# Interface mutations in a minibinder against CD94

The target was natural killer cells antigen CD94.

Target sequence: MAVFSKQRIQPTSSPGTTEPQEGSACCSCQEKWIGYRCSCYFISNEMKTWAESRDFCASQNSSLLQLQNKDELSFTNNIKFFYWIGLSYNEEHGAWLWEDGSALSPDLFSFSQTVNTRNCIIYSTSTRTSVLREACEKENRYICKKQLI

Starting binder sequence: MSPEERERRVAAFMPYLRREAAEDGEIVGQLSDDRVLHRLSRAPDELSEDEIEPILPRVLEVLAAQ

Structure prediction before any mutation:
């Protein structure tokens, strides 16, 4: 809370705007990023492989989206297709890991134990929260997330 | 979109959907709705959501009839 300054009566972030501080007391997002609860999100229109998407997000001092809960992106209606997120299968650990190395919570998603080559995850909130396993080498849109301190 | 244009687009996408499914070792008639939507969004024509939504129900119907 100390790094999240809410000096306004109405704490909000404006989805889909290039104006970084529309009514938000705590968030300032760069152009084309969407601010919410002191995080900034980039929802791409371009397609990249999972690794290229990871590298792009890193170049923006951000990372591929790590979901804190199923409802994290319900504030926006910009998520219409499936997008790369920061979840992939780590063969050395035998586990689905986020980019920071933390394990996928069983309460968030569960996946089949079927062995295959689809070791990366695409995500959508179109009608309901959905995830699909996908080959990491395929090109997809992606979501970066940057948490502001 | 007219019904005639929808049927033409649906017919044009069937070979693409079958080829992509075969390349991934999938049975095209068993693809989930989400997987079909994802495939259409990646088609070479780079269709927008507004272009996909009118045809998606018919695509799913045609695939199920196989």
């Amino acid at each position: 809370m100390a790094v999240f300054s809410k000096q306004r009566i109405q704490p909000t972030s404006s989805p889909g705007t290039t104006e970084p501080q529309e009514g938000s007391a705590c968030c300032s997002c760069q152009e084309k990023w969407i601010g919410y609860r002191c995080s900034c999100y980039f929802i791409s229109n371009e397609m990249k492989t999972w690794a290229e998407s990871r590298d792009f997000c890193a170049s923006q001092n951000s990372s591929l989206l790590q979901l804190q809960n199923k409802d994290e992106l319900s504030f926006t209606n910009n998520i219409k297709f499936f997008y790369w997120i920061g979840l992939s299968y780590n063969e050395e650990h035998g586990a689905w890991l986020w980019e920071d190395g933390s394990a996928l919570s069983p309460d968030l998603f569960s996946f089949s134990q079927t062995v295959n080559t689809r070791n990366c995850i695409i995500y959508s909130t179109s009608t309901r929260t959905s995830v699909l396993r996908e080959a990491c080498e395929k090109e997809n849109r992606y979501i970066c997330k940057k948490q502001l301190i | 979109m007219s019904p005639e244009e929808r049927e033409r687009r649906v017919a044009a996408f069937m070979p693409y959907l079958r080829r992509e499914a075969a390349e991934d070792g999938e049975i095209v008639g068993q693809l989930s709705d989400d997987r079909v939507l994802h495939r259409l969004s990646r088609a070479p024509d780079e269709l927008s959501e507004d272009e996909i939504e009118p045809i998606l129900p018919r695509v799913l119907e045609v695939l199920a009839a196989q």

All structures and effects on binding were computed, and none was tested experimentally.

## Helices 2 and 3 and the nearby loops

Design 1 combined Leu37Ile, Arg39Lys and Glu49Leu. In the starting binder, Leu37 rested against target Phe82, Arg39 lay near target Arg118, and Glu49 contacted target Phe81 and formed a salt bridge with target Lys80. Versus the starting design, it was predicted to bind far worse. No reliable binding mode emerged, so no single mutation could be blamed.

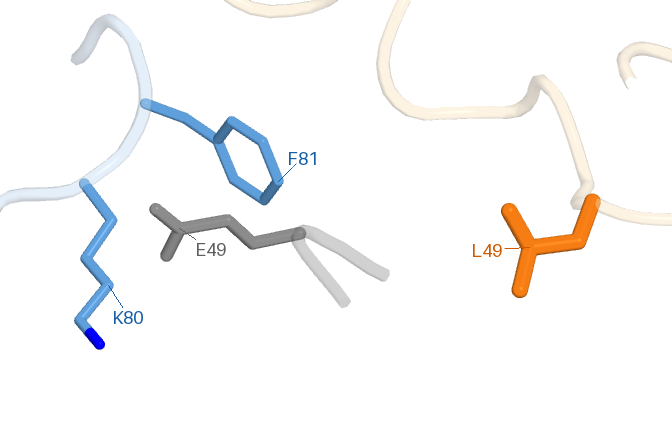
Glu49Leu overlaid on the starting pose near target Lys80 and Phe81, with the old side chain gray, the new one orange and target residues blue. The close-ups each come from a single predicted structure, whose polar contacts are dashed; only those that persist from model to model count as bonds in the text.

Design 2 carried Asp24Gly, Glu26Lys and Glu49Asp. All three original residues formed salt bridges: Asp24 with target Arg118 and Lys138, Glu26 with target Arg118, and Glu49 with target Lys80. With these mutations, the modeled complex seemed much more loosely bound. Its geometry was uncertain, but removing one negative charge and reversing another probably suited this basic patch poorly.

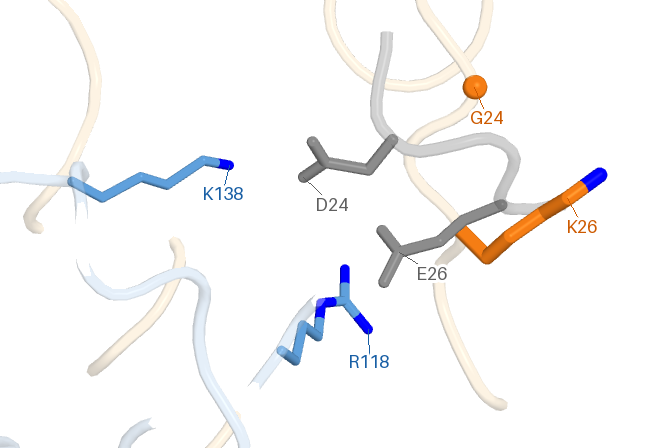
Asp24Gly and Glu26Lys overlaid on the starting pose, with target Arg118 and Lys138.

Design 3 introduced Arg35Asp, Leu47Glu and Glu49Gly. Arg35, on helix 2, had a salt bridge to target Glu134, a hydrogen bond to the backbone of target Arg133 and contact with target Leu132. Leu47 grazed target Phe81, which Glu49 also contacted. The binder was expected to bind less tightly. Asp35 and Gly49 kept only marginal contacts, Glu47 had no stable one, and binder His38 lost its hydrogen bond to target Asn140. A new salt bridge from binder Asp50 to target Lys80 apparently did not compensate.

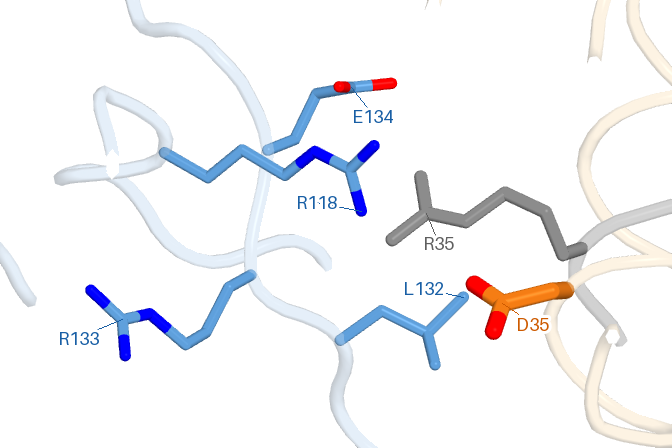
Arg35Asp with target Arg118, Leu132, Arg133 and Glu134.

Design 4 made only Glu49Trp, at the helix 3 position facing target Lys80 and Phe81. As far as predicted binding went, the mutation was strongly detrimental. The binder could not be placed with confidence; the bulky indole may not have fitted, and it could not preserve the salt bridge.

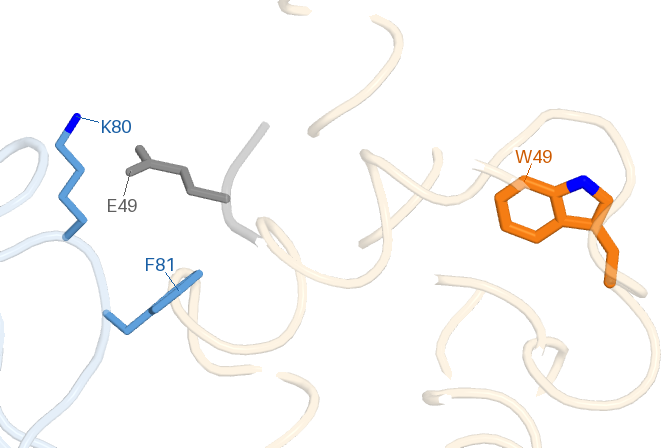
Glu49Trp overlaid on the starting pose, with target Lys80 and Phe81.

Design 5, Ser41Ile, replaced a helix 2 serine lying against target Phe81. Benchmarked against the starting design, still the current lead, it ranked far lower for predicted binding. No dependable pose was found. Isoleucine's combination of size and branching next to the backbone may have been hard to accommodate.

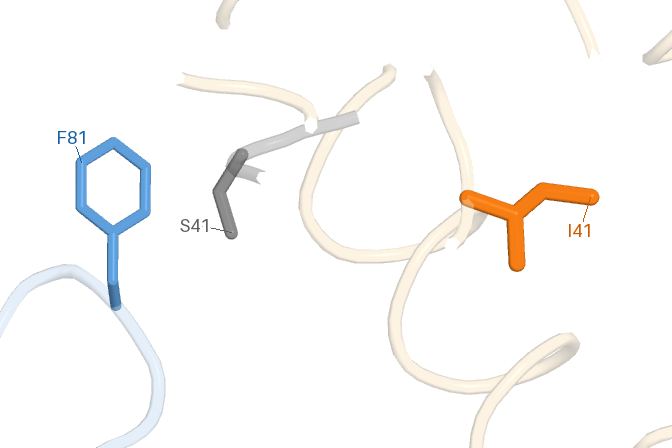
Ser41Ile overlaid on the starting pose, with target Phe81.

## The middle of helix 2 and the contacts with target Lys80

Design 6, Arg39Tyr, replaced the arginine lying near the likewise positive target Arg118. Versus the current lead, it was predicted to bind better and was carried forward. Tyr39 only brushed that target arginine, so the gain more likely reflected relief of repulsion than new packing.

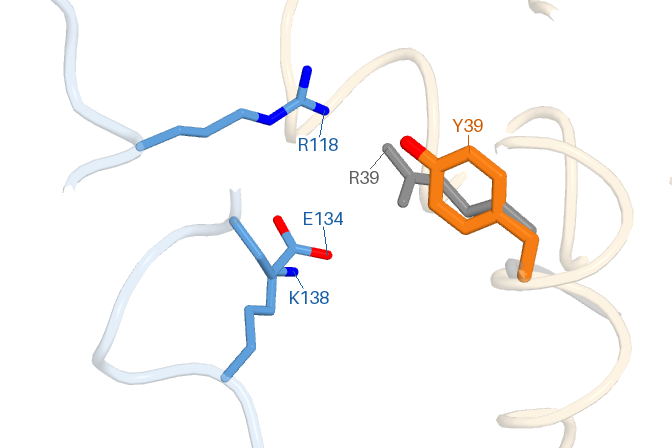
Arg39Tyr with target Arg118, Glu134 and Lys138.

Design 7 combined His38Tyr, Tyr39Asp and Glu53Tyr. His38 had packed against target Phe82 and Ile122 and hydrogen-bonded to target Glu134 and Asn140. Tyr39 had skimmed target Arg118, and Glu53 had paired with target Lys80. With these mutations, the modeled complex seemed more loosely bound. Tyr38 kept the hydrogen bonds and packed more broadly, but Asp39 made no steady contact and Tyr53 only grazed target Ser126. The losses may have outweighed the added packing.

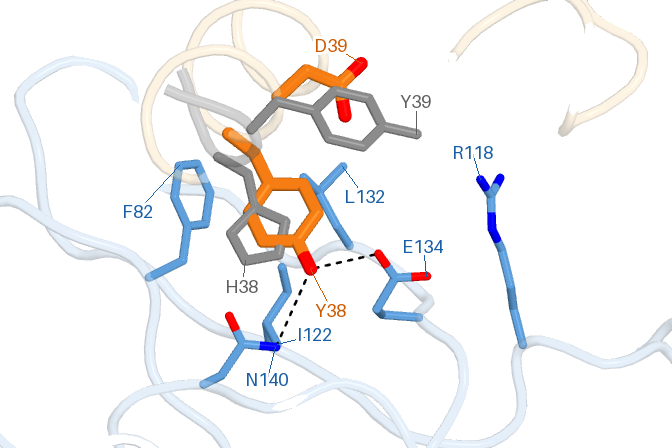
His38Tyr and Tyr39Asp with target Phe82, Arg118, Ile122, Leu132, Glu134 and Asn140.

Design 8 carried Glu20Leu, Ser48Asp and Glu53Pro. Glu20 had no stable target contact, Ser48 lightly touched target Phe81, and Glu53 bridged to target Lys80. The binder was expected to bind about as tightly, and the current lead was retained. None of the new residues engaged the target steadily, suggesting that the Glu53 salt bridge was dispensable.

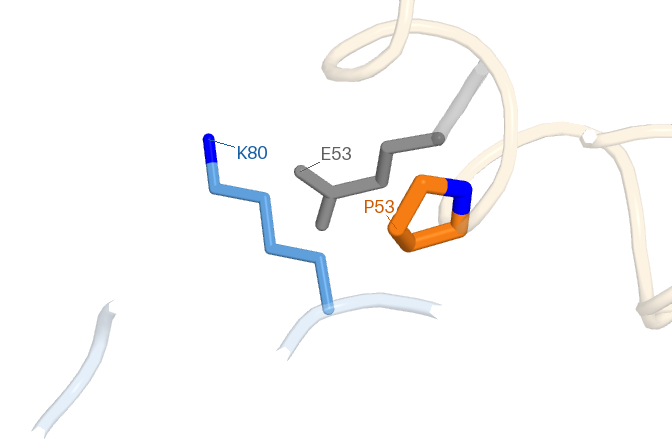
Glu53Pro with target Lys80.

Design 9, Glu49Asp, shortened a side chain that lay against target Lys80 and Phe81. For predicted binding, the mutation was essentially neutral, and it was not kept. Asp49 retained only the lysine contact. This pointed to the other mutations as the trouble in design 2, although that design lacked Tyr39.

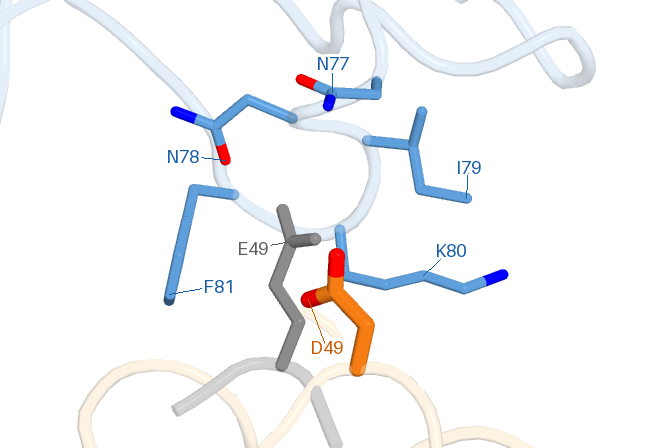
Glu49Asp with target residues Asn77 through Phe81.

## Around target Arg118, Leu132 and Glu134

Design 10 made Arg35Asp alone, replacing the arginine that engaged target Leu132, Arg133 and Glu134. Benchmarked against the current lead, it ranked lower for computed binding. The binder shifted, leaving Asp35 in faint contact with target Arg118. Binder Arg42 took over the pairing with target Glu134, but binder Asp24 and Glu26 each lost a salt bridge and His38 left target Phe82. Arg35 thus appeared to help position the whole binder.

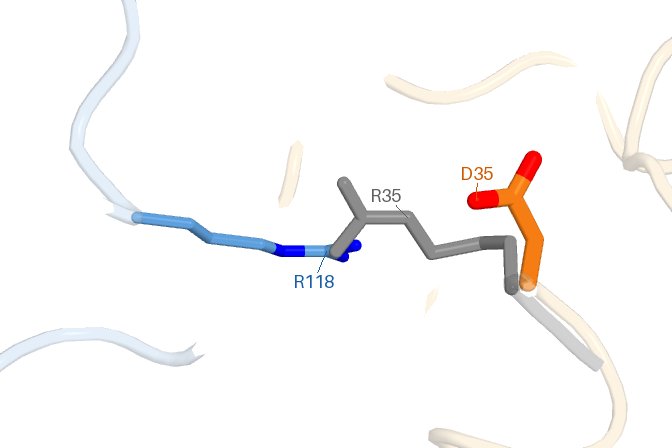
Arg35Asp with target Arg118, the earlier binder overlaid on the new pose.

Design 11 combined Arg35Val, Ser41Val and Glu53Trp, altering residues whose target partners included Glu134, Phe81 and Lys80, respectively. Versus the current lead, it was predicted to bind far worse. Without a trustworthy pose, contacts could not explain the result.

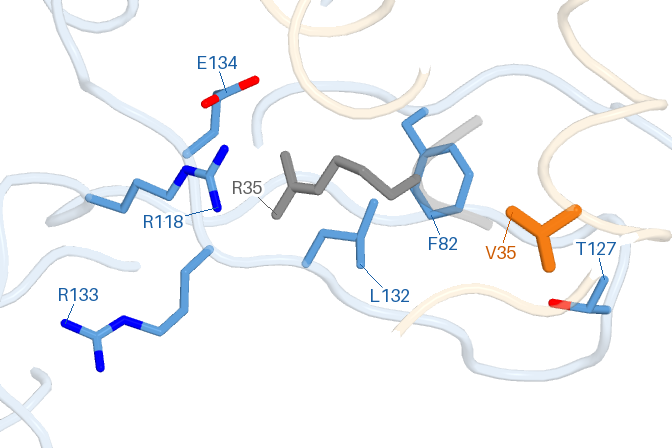
Arg35Val overlaid on the earlier pose, with nearby target residues including Leu132, Arg133 and Glu134.

Design 12 introduced Glu26Tyr, His38Ile and Ser41Leu. Glu26 had paired with target Arg118, His38 had sat against target Phe82 and Ile122, and Ser41 against target Phe81. With these mutations, the modeled complex seemed far more loosely bound. The pose was unresolved, though tyrosine could not have kept the salt bridge, nor isoleucine the histidine's side-chain hydrogen bonds.

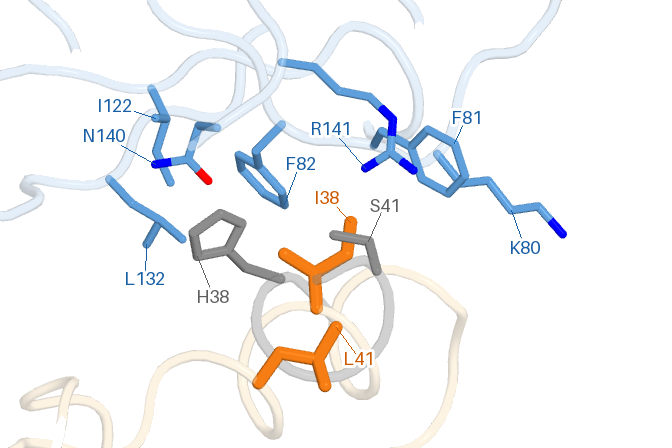
His38Ile and Ser41Leu overlaid on the earlier pose, with target residues including Phe81, Phe82, Ile122 and Asn140.

Design 13, Glu26Lys, reversed the charge of the loop residue paired with target Arg118. The binder was expected to bind less tightly. Lys26 found no stable partner, and binder Asp24 lost its salt bridge to target Lys138, consistent with repulsion of the loop by the basic patch.

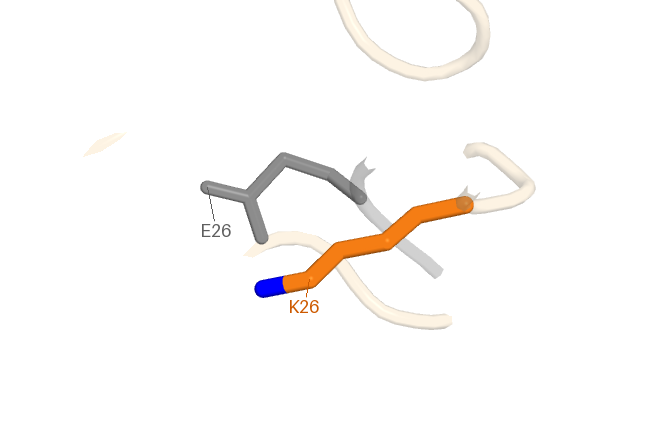
Glu26Lys, with the earlier binder overlaid on the new pose and no target residue near enough to show.

Design 14 made Arg35Val alone, at the position contacting target Leu132, Arg133 and Glu134. As far as predicted binding went, it was strongly detrimental. Val35 still met target Leu132 but made neither the salt bridge nor the backbone hydrogen bond, and binder Asp34 lost contact with that leucine. Nonpolar packing was apparently no substitute for arginine's reach and polar tip.

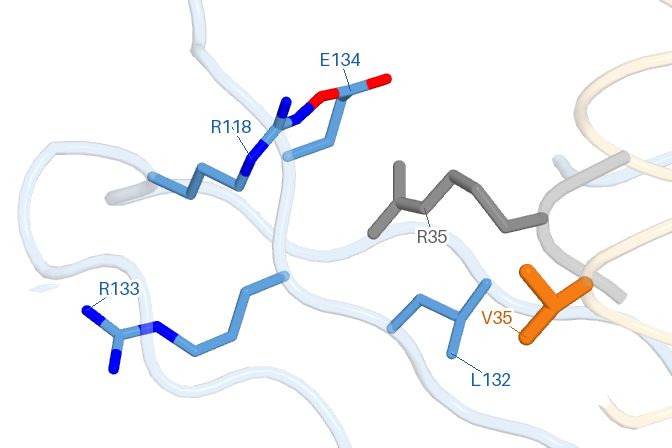
Arg35Val with target Arg118, Leu132, Arg133 and Glu134.

## The binding faces of helices 2 and 3

Design 15, Ser41Val, changed the serine beside target Phe81. Benchmarked against the current lead, it ranked about equally for predicted binding and was not adopted. Val41 contacted the same ring while binder Glu49 and Ile52 lost touch with it, perhaps leaving no net gain.

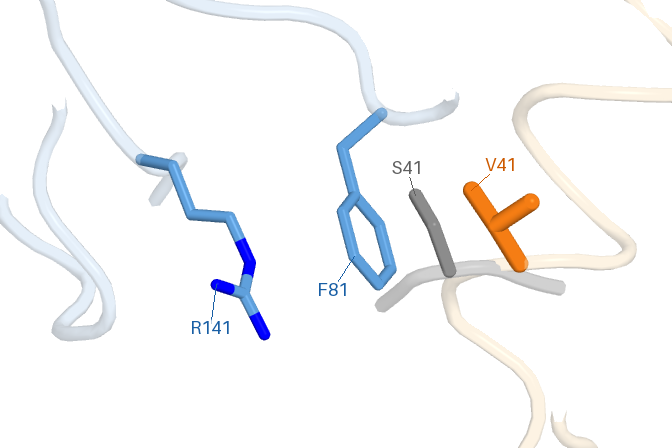
Ser41Val with target Phe81 and Arg141.

Design 16, Ser41Leu, changed the same serine next to target Phe81. Versus the current lead, it was predicted to bind better, and Leu41 was carried forward with Tyr39. Leu41 reached target Phe81, Phe82 and Ser126, while binder Leu37 gained contact with target Thr127 and Arg128. Some polar contacts were lost, including the salt bridge from binder Asp24 to target Arg118. Leucine branches farther from the backbone than valine or isoleucine, which probably suited the helix and let it reach both rings.

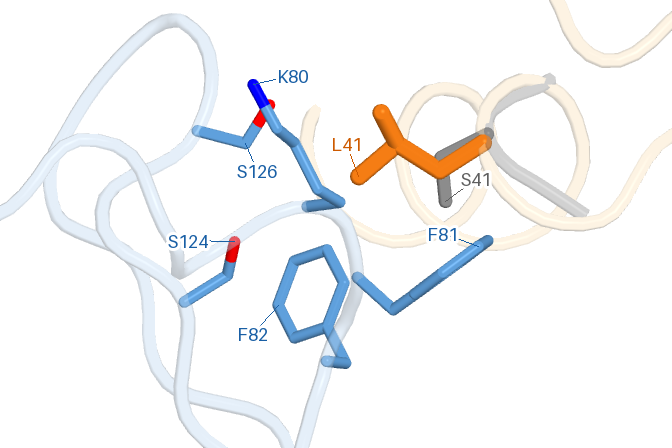
Ser41Leu with target residues including Phe81, Phe82 and Ser126, the earlier binder overlaid on the new pose.

Design 17 placed Arg35Asp in this new background, where Arg35 still engaged target Leu132, Arg133 and Glu134. With this mutation, the modeled complex seemed much more loosely bound. Asp35 formed a salt bridge with target Arg118, but in a different pose, and that pairing apparently could not replace the arginine's contacts.

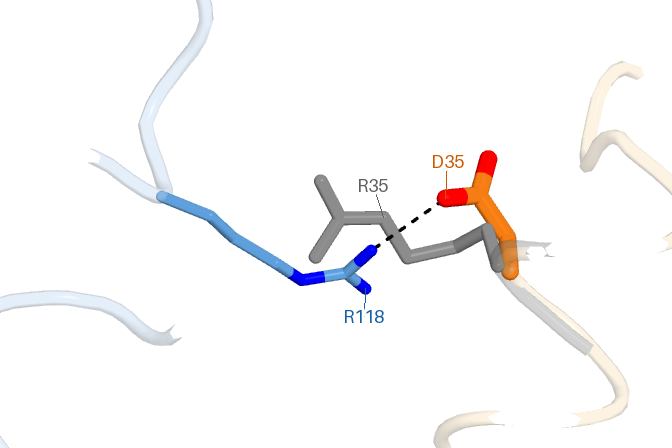
Arg35Asp with target Arg118, the earlier binder overlaid on the new pose.

Design 18 combined Glu49Gln, Pro57Ala and Val59Ala, all on helix 3. Glu49 now hydrogen-bonded to the backbone of target Thr127, while the other two had no stable target contact. The binder was expected to bind more tightly, and all three mutations were kept. Gln49 bonded instead to the backbone of target Ser126. Binder Ile52 and Glu53 settled against target Thr127, Glu53 with a hydrogen bond, as binder Leu37 left target Thr127 and Arg128. Neither alanine engaged the target, but both replaced poorer helix formers and may have steadied helix 3. Their contributions could not be separated from that of Gln49.

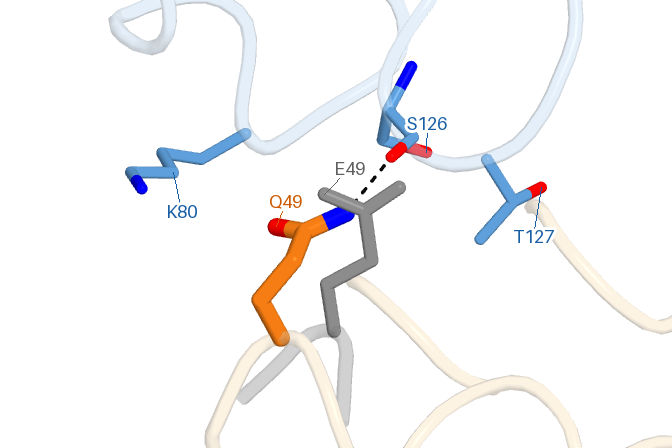
Glu49Gln with target Lys80, Ser126 and Thr127.

## The whole interface

Design 18 was the best overall, carrying Arg39Tyr, Ser41Leu, Glu49Gln, Pro57Ala and Val59Ala. It was predicted to bind far better than the starting design, with a confidently modeled interface.

Final binder sequence: MSPEERERRVAAFMPYLRREAAEDGEIVGQLSDDRVLHYLLRAPDELSQDEIEPILARALEVLAAQ

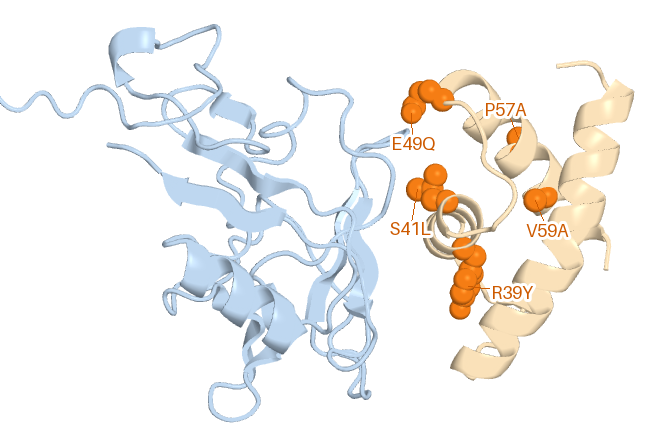
The final complex, with the target pale blue, the binder pale orange and the mutated side chains as orange spheres.

The predictions favored an interface centered on binder helix 2. Arg35 tied it to target Glu134 and the target Arg133 backbone, while Leu37, His38 and Leu41 covered the nonpolar surface of target Phe81, Phe82, Ile122 and Leu132. Leucine was the preferred residue tried at binder position 41; positions 37 and 38 were never varied alone. Near target Arg118 and Lys138, the predictions favored acids at binder positions 26 and probably 24, and neutral tyrosine over arginine at 39. On helix 3, they accepted modest polar side chains at 49 and favored glutamine there together with alanines at 57 and 59.

They disfavored aspartate or valine at binder position 35, lysine at 26, and, at least in the starting background, isoleucine at 41 and tryptophan at 49.